The target is a 2Fe-2S ferredoxin from Myxococcota.

Target sequence: MPKVTYRGGPDQERTIEAESGVSLLEIAEHNDVKMGSACGGVCACSSCHCYVVEGEDSLDEASDAEEDRLDMAFEVRPNSRLGCQVKLGDEDLVVELSQESIEVWFNEHPEHRPKAG

Starting antibody Fv, with the heavy chain (HC) and light chain (LC) each numbered sequentially: VH: DVQLQESGPSLVKPSQTLSLTCSVTGDSITNMNWSWIRKFPGNRLEYMGYVSLRGRTFYNPSLKSRISITRDTSKNQYYLDLNSVTTEDTATYYCANRDLTYWGQGTLVTVSA VL: DIVLTQSPATLSVTPGNSVSLSCRASQSVGKGMHWYQQKSHESPRLLIKATTTRASGIPSRFSGSGSGTDFTLSINSVETEDFGMYFCQQRYDHPLTFGGGTKLEIK

Structure prediction before any mutation:
Amino acid sequence: MPKVTYRGGPDQERTIEAESGVSLLEIAEHNDVKMGSACGGVCACSSCHCYVVEGEDSLDEASDAEEDRLDMAFEVRPNSRLGCQVKLGDEDLVVELSQESIEVWFNEHPEHRPKAG
Amino acid sequence: DVQLQESGPSLVKPSQTLSLTCSVTGDSITNMNWSWIRKFPGNRLEYMGYVSLRGRTFYNPSLKSRISITRDTSKNQYYLDLNSVTTEDTATYYCANRDLTYWGQGTLVTVSA
Amino acid sequence: DIVLTQSPATLSVTPGNSVSLSCRASQSVGKGMHWYQQKSHESPRLLIKATTTRASGIPSRFSGSGSGTDFTLSINSVETEDFGMYFCQQRYDHPLTFGGGTKLEIK
């Protein structure tokens, strides 16, 4: 099975085996990766914004709907995608979480927010 | 480090087209989304629109028939054209990335007969 | 357009005291409220993104809170360098809009 590595979150880097066709957001939620999902994955927000660092060529191009939502995200790069819209193909991926997505996750789970020093 | 610099006329006559250039250094303009913002006398800010890293544009509906935002990737510049200006278009014009984290210094454009 | 109403228009404060600046949106913007500082003859500077997240290099005396339609920028122990204009800004929906600003001045 292909693998997804999640980088850039508050936790140690995670590599997860998953089935082709499952979204990066769904994989993250089922495996305790801290990716935000304010709209619940229906492409109505940019809170699952992430960067595909490796494996991008194996993915379908972003739709116009995804592009419209990405235009609302912070720190958009050419490899920016929405985790709810990216489905794992047949190749391994390396994905970096955006700081925006991490902050949204903590806003949704305030009990997990690290204490300020 | 990304830097932005506005250039263009400081005085434009009513009914003419206001044309400004933003020169970007430190990164390719194809790597970010780019905006124009203006500040009126009295400190009111208006977001004018943007051109995306793929060349898509979005314009404030208040300006939609008068505004054009374009880019030239070979010069690493993007542009504002605002048609049919009036004295109400007098403002300080800023170029910025769409995140509004990198800003130019601003250029005052006065529309006066 | 989403209208952002900031209050007060002007806030006079003695350095060392704490203040809160209000921004109210005409419709919900979720957590999509951002705050900028602009000093005289300078470009705006991002302070807070996504309601609560301080931008790089912003002192911890600045904090943001709120959700939906009601948002607050708090400045604990105001310093003399903090005087200037403060704007809220939403990027929840097109077009992006700014509040009318709050001027923070020395009392």

All structures and binding effects described here are computed, and none has been measured.

The first variant is HC L53R + HC D99S + LC L96M. In the starting design, which is the initial baseline, HC L53 rests against target V76, R77 and P78, HC D99 lies against target F74 and hydrogen-bonds to the E75 backbone, and LC L96 touches target M72. The combination is predicted to weaken binding greatly. No reliable pose emerges, so the cause is uncertain, although an arginine beside target R77 could be repelled.

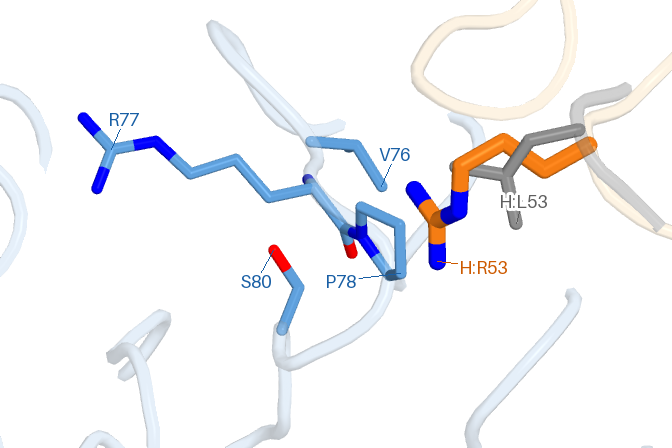
HC L53R, overlaid on the baseline pose near target V76, R77, P78 and S80, with the old side chain gray, the new one orange and target residues blue. The close-ups each come from a single predicted structure, whose polar contacts are dashed; the description keeps to bonds found in a majority of the models.

HC N31K + HC D99E + LC R91F alters a residue that grazes target V76 to P78, the aspartate beside target F74, and an arginine that meets F74 and hydrogen-bonds to the target backbone at M72 and A73. A large predicted loss follows. The model cannot place the antibody with confidence. Glutamate may be too long for the aspartate's backbone bond, but the edits cannot be judged separately.

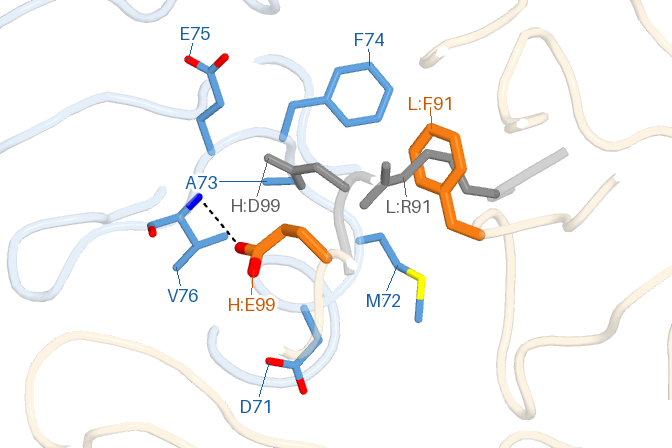
HC D99E and LC R91F with target residues D71 to V76.

In HC T30G + HC L53Y + LC T52D, the leucine on target V76 to P78 changes along with two peripheral threonines: HC T30 brushes target P78, and LC T52 brushes target E103 and N107. This variant is predicted to be very harmful. Its binding geometry is unresolved. The tyrosine's bulk or a new negative charge near target E103 could be responsible.

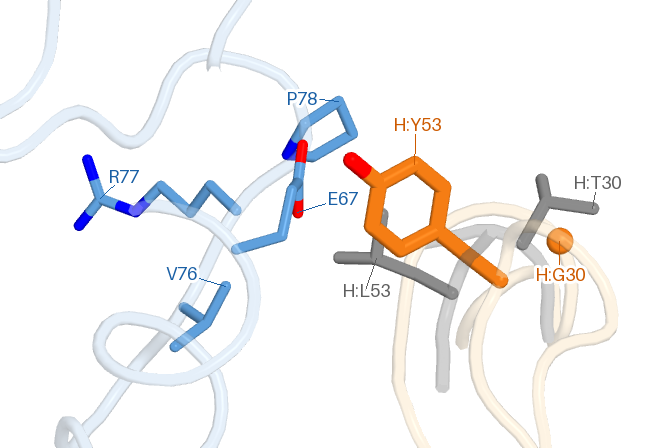
HC L53Y and HC T30G, overlaid on the baseline pose near target E67, V76, R77 and P78.

HC S52D replaces a serine in light contact with target D71. This single edit is predicted to destabilize the complex severely. No dependable pose is found. The likely reason is repulsion between the new carboxylate and target D71, which also accepts hydrogen bonds from HC Y50 and, through its backbone, HC R98.

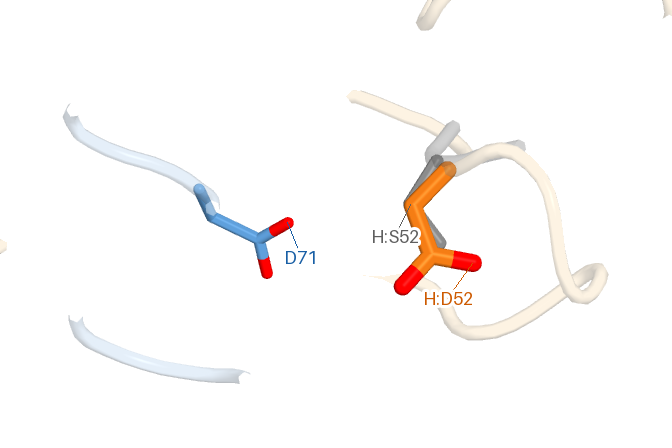
HC S52D beside target D71.

Next comes HC L53D + LC T53R + LC D93F. Besides the leucine's packing on target V76 to P78, the old residues make only marginal contacts, LC T53 with target E103 and LC D93 with target M72. Binding is predicted to weaken sharply, and the pose becomes uncertain. Aspartate is plausibly a poor partner for valine and proline, though either LC edit may contribute.

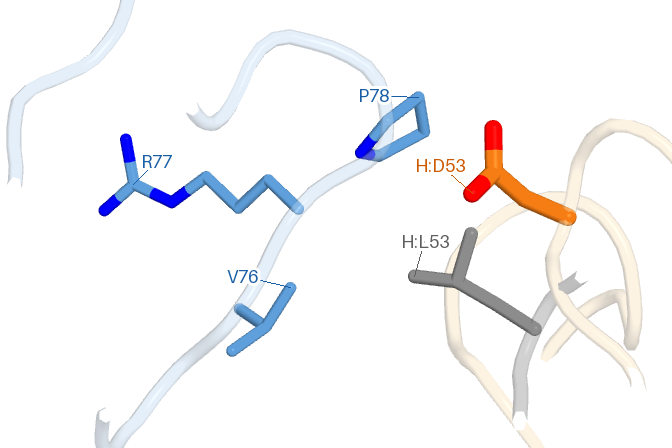
HC L53D with target V76, R77 and P78.

HC D99G + LC R91I + LC Y92I changes both residues that hydrogen-bond to the target backbone around F74, plus a tyrosine that skims target R69 and M72. The result is another large predicted loss, with no trustworthy pose. Every variant that replaces HC D99 has fared this way, suggesting that the aspartate matters, but each carries other edits too.

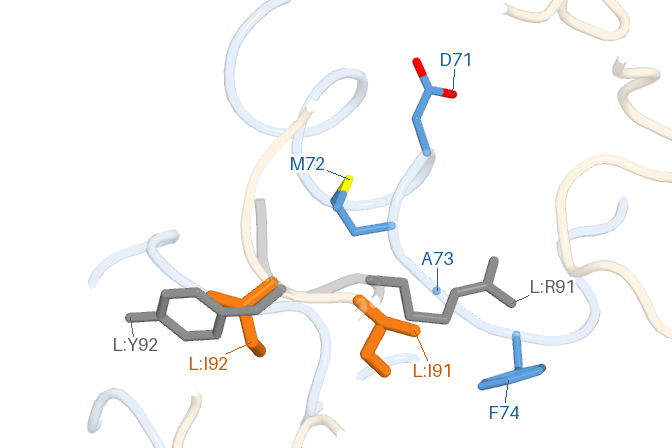
LC R91I and LC Y92I, overlaid on the baseline pose near target D71, M72, A73 and F74.

LC R91S, made alone, swaps the arginine that contacts target M72, A73 and F74 for a small polar residue. It is predicted to strengthen binding and becomes the baseline. The serine only brushes target M72, so the contacts do not explain the gain. A small side chain may relieve crowding near target F74, which the earlier phenylalanine and isoleucine might not have done, although their companion edits cloud the comparison.

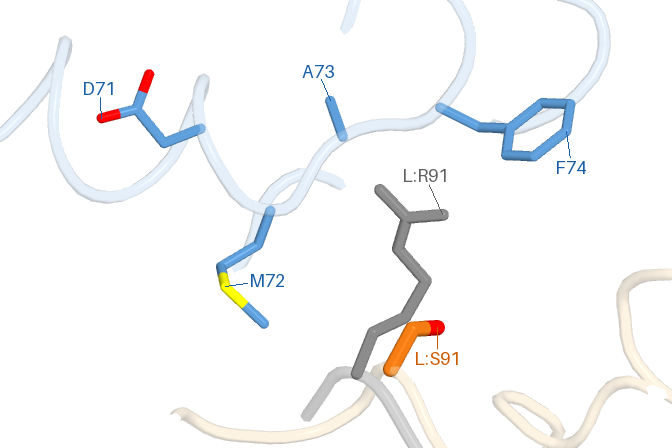
LC R91S with target D71, M72, A73 and F74.

LC G32L adds a side chain in CDR-L1, where the glycine has no consistent contact with the target. The edit is predicted to be harmless but brings no clear gain, and the baseline stands. The leucine just reaches target E100, probably burying too little surface to matter.

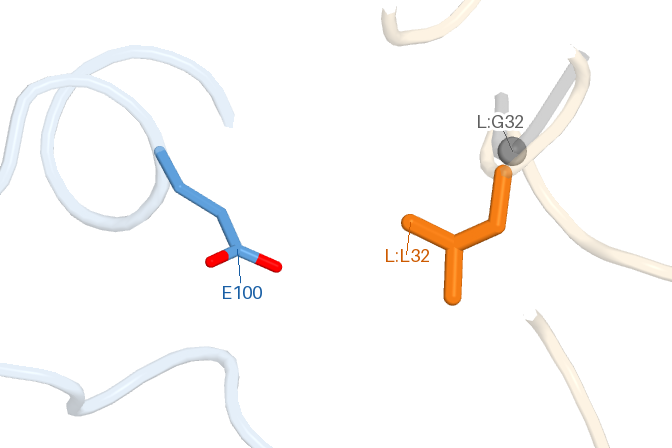
LC G32L near target E100.

HC N33S shortens an asparagine that lightly touches target D71 and V76. It is predicted to weaken binding and is not kept. The serine loses touch with the target. Elsewhere, LC D93 gains a salt bridge to target R69 and LC L96 settles against target M72, evidently without compensating. The asparagine may fill its space more usefully than its faint contacts suggest.

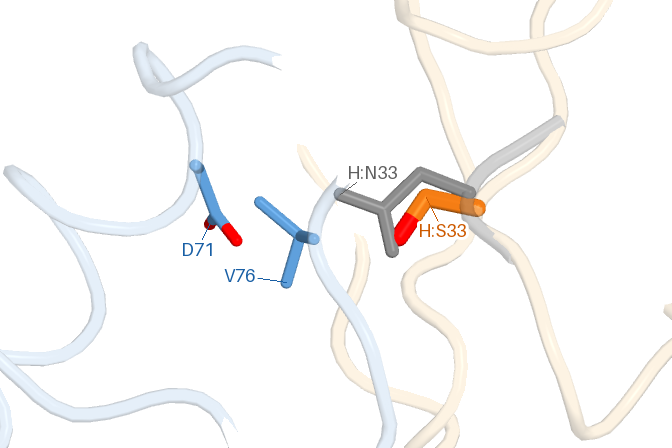
HC N33S with target D71 and V76.

HC F58Y adds a hydroxyl to a CDR-H2 ring that makes no lasting target contact. Predicted binding is essentially unchanged, and so is the baseline. The tyrosine also stays clear of the target. The salt bridge between LC K49 and target E75 disappears at no apparent cost, hinting that it is dispensable.

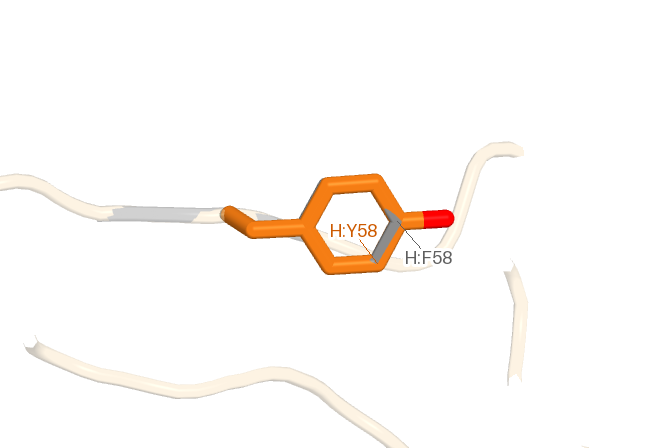
HC F58Y, with no target residue close enough to show.

HC R56N replaces an arginine that lies along target E67, hydrogen-bonds to its backbone and forms salt bridges with target E67, D68 and D71. The outcome is a predicted loss, and the arginine stays. Asparagine keeps only a glancing contact with target E67, presumably because it lacks both the reach and the positive charge that this acidic helix favors.

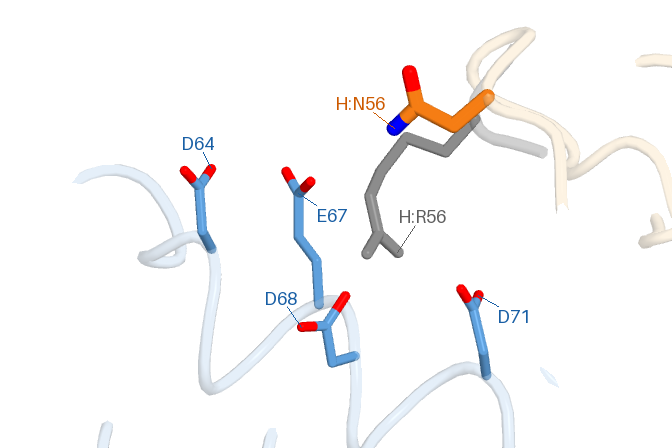
HC R56N facing target D64, E67, D68 and D71.

LC Y92W enlarges an aromatic residue that now only skims target M72. The predicted effect is neutral, and the edit is not retained. Tryptophan makes the same faint contact, so its extra ring area probably goes unused.

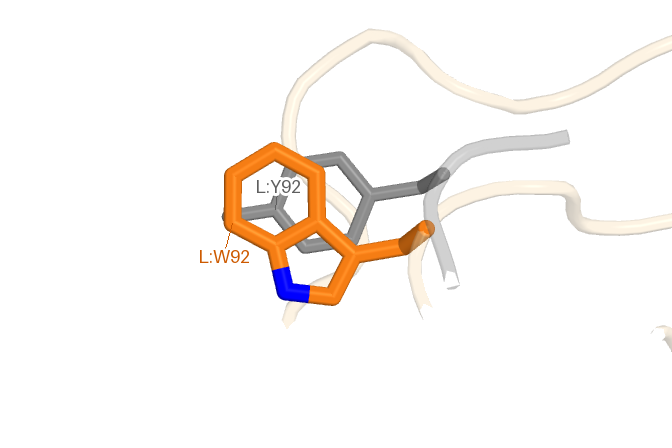
LC Y92W, with no target residue near enough to be drawn.

HC F58Y + LC G32L + LC P95L joins two edits already tried singly with the replacement of a CDR-L3 proline. None of the old residues touches the target consistently. Together the edits are predicted to strengthen binding greatly, and this variant becomes the baseline.

LC L32 now packs against target F74, and LC H94 gains hydrogen bonds to the side chain and backbone of target D68. HC Y58 and LC L95 remain out of contact. Removing the proline may let CDR-L3 reposition the neighboring histidine. However, LC P95L is never tested alone, so the gain belongs to the combination.

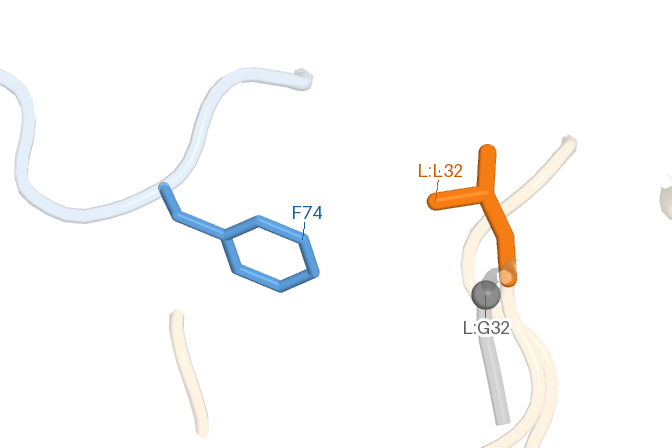
LC G32L beside target F74.

HC M32Q + HC T101D + LC M33A changes a methionine that brushes target V76 and two residues with no regular target contact. The set is predicted to leave binding about where it was and is not carried forward. The glutamine grazes target V76 and R77 while the other two positions stay off the interface, which probably explains the tolerance.

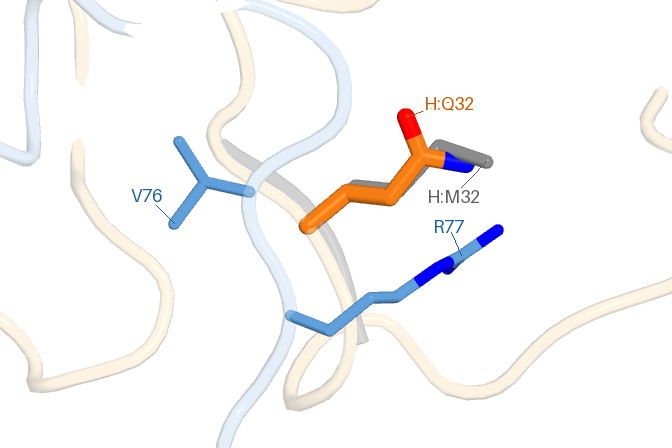
HC M32Q near target V76 and R77.

HC N33L + HC Y50H + HC L53F alters the asparagine near target D71 and V76, the tyrosine that both packs against and hydrogen-bonds to target D71, and the leucine on target V76 to P78. It is predicted to destabilize the complex substantially, so the baseline is retained.

HC L33 presses against target D71 and V76, and HC F53 covers the same residues as the leucine did. HC H50 keeps the hydrogen bond but not the packing, and HC S52 gains a hydrogen bond to target D71. These contacts do not readily account for so large a loss. Placing leucine against a charged carboxylate may be costly, but no single edit can be blamed.

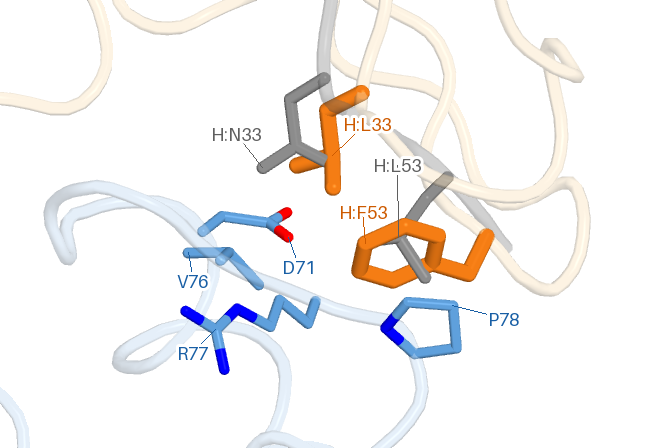
HC L53F and HC N33L with target D71, V76, R77 and P78.

The best design overall carries HC F58Y + LC G32L + LC R91S + LC P95L. It has a confidently modelled interface and a large predicted gain in binding over the start.

Final sequence: VH: DVQLQESGPSLVKPSQTLSLTCSVTGDSITNMNWSWIRKFPGNRLEYMGYVSLRGRTYYNPSLKSRISITRDTSKNQYYLDLNSVTTEDTATYYCANRDLTYWGQGTLVTVSA VL: DIVLTQSPATLSVTPGNSVSLSCRASQSVGKLMHWYQQKSHESPRLLIKATTTRASGIPSRFSGSGSGTDFTLSINSVETEDFGMYFCQQSYDHLLTFGGGTKLEIK

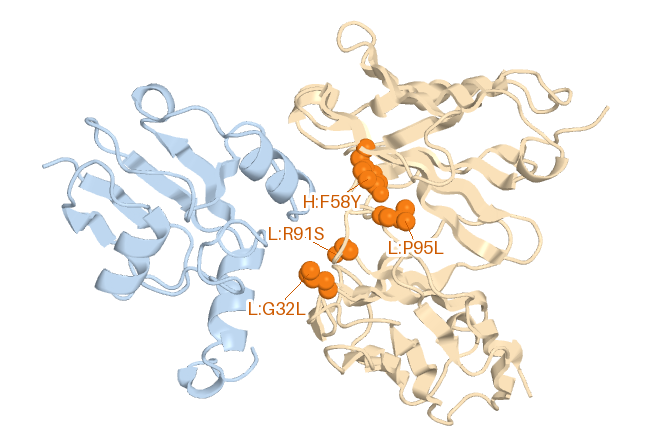
The whole final complex, with the target pale blue, the binder pale orange and side chains that differ from the start as orange spheres.

Against this target, the predictions favor a binder that grips both the acidic helix and the loop that follows it. Target E67, D68 and D71 call for long cationic side chains and hydrogen-bond donors: arginines at HC 54, 56 and 98, tyrosine at HC 50 and histidine at LC 94, which also contacts target M72. Single edits support keeping HC R56 and HC N33 and avoiding a negative charge at HC 52.

On the loop, target F74 is best met by close packing from LC L32, LC H34, LC K49 and HC D99, whose hydrogen bond to the target E75 backbone also seems worth keeping. Target V76 to P78 appears to suit leucine at HC 53. Charged and aromatic replacements there all accompany large predicted losses, though always alongside other edits.

The predictions also prefer a small serine to arginine at LC 91, and favor leucines at LC 32 and 95 together with tyrosine at HC 58. Simply enlarging a peripheral side chain, as at LC 92, brings no predicted benefit.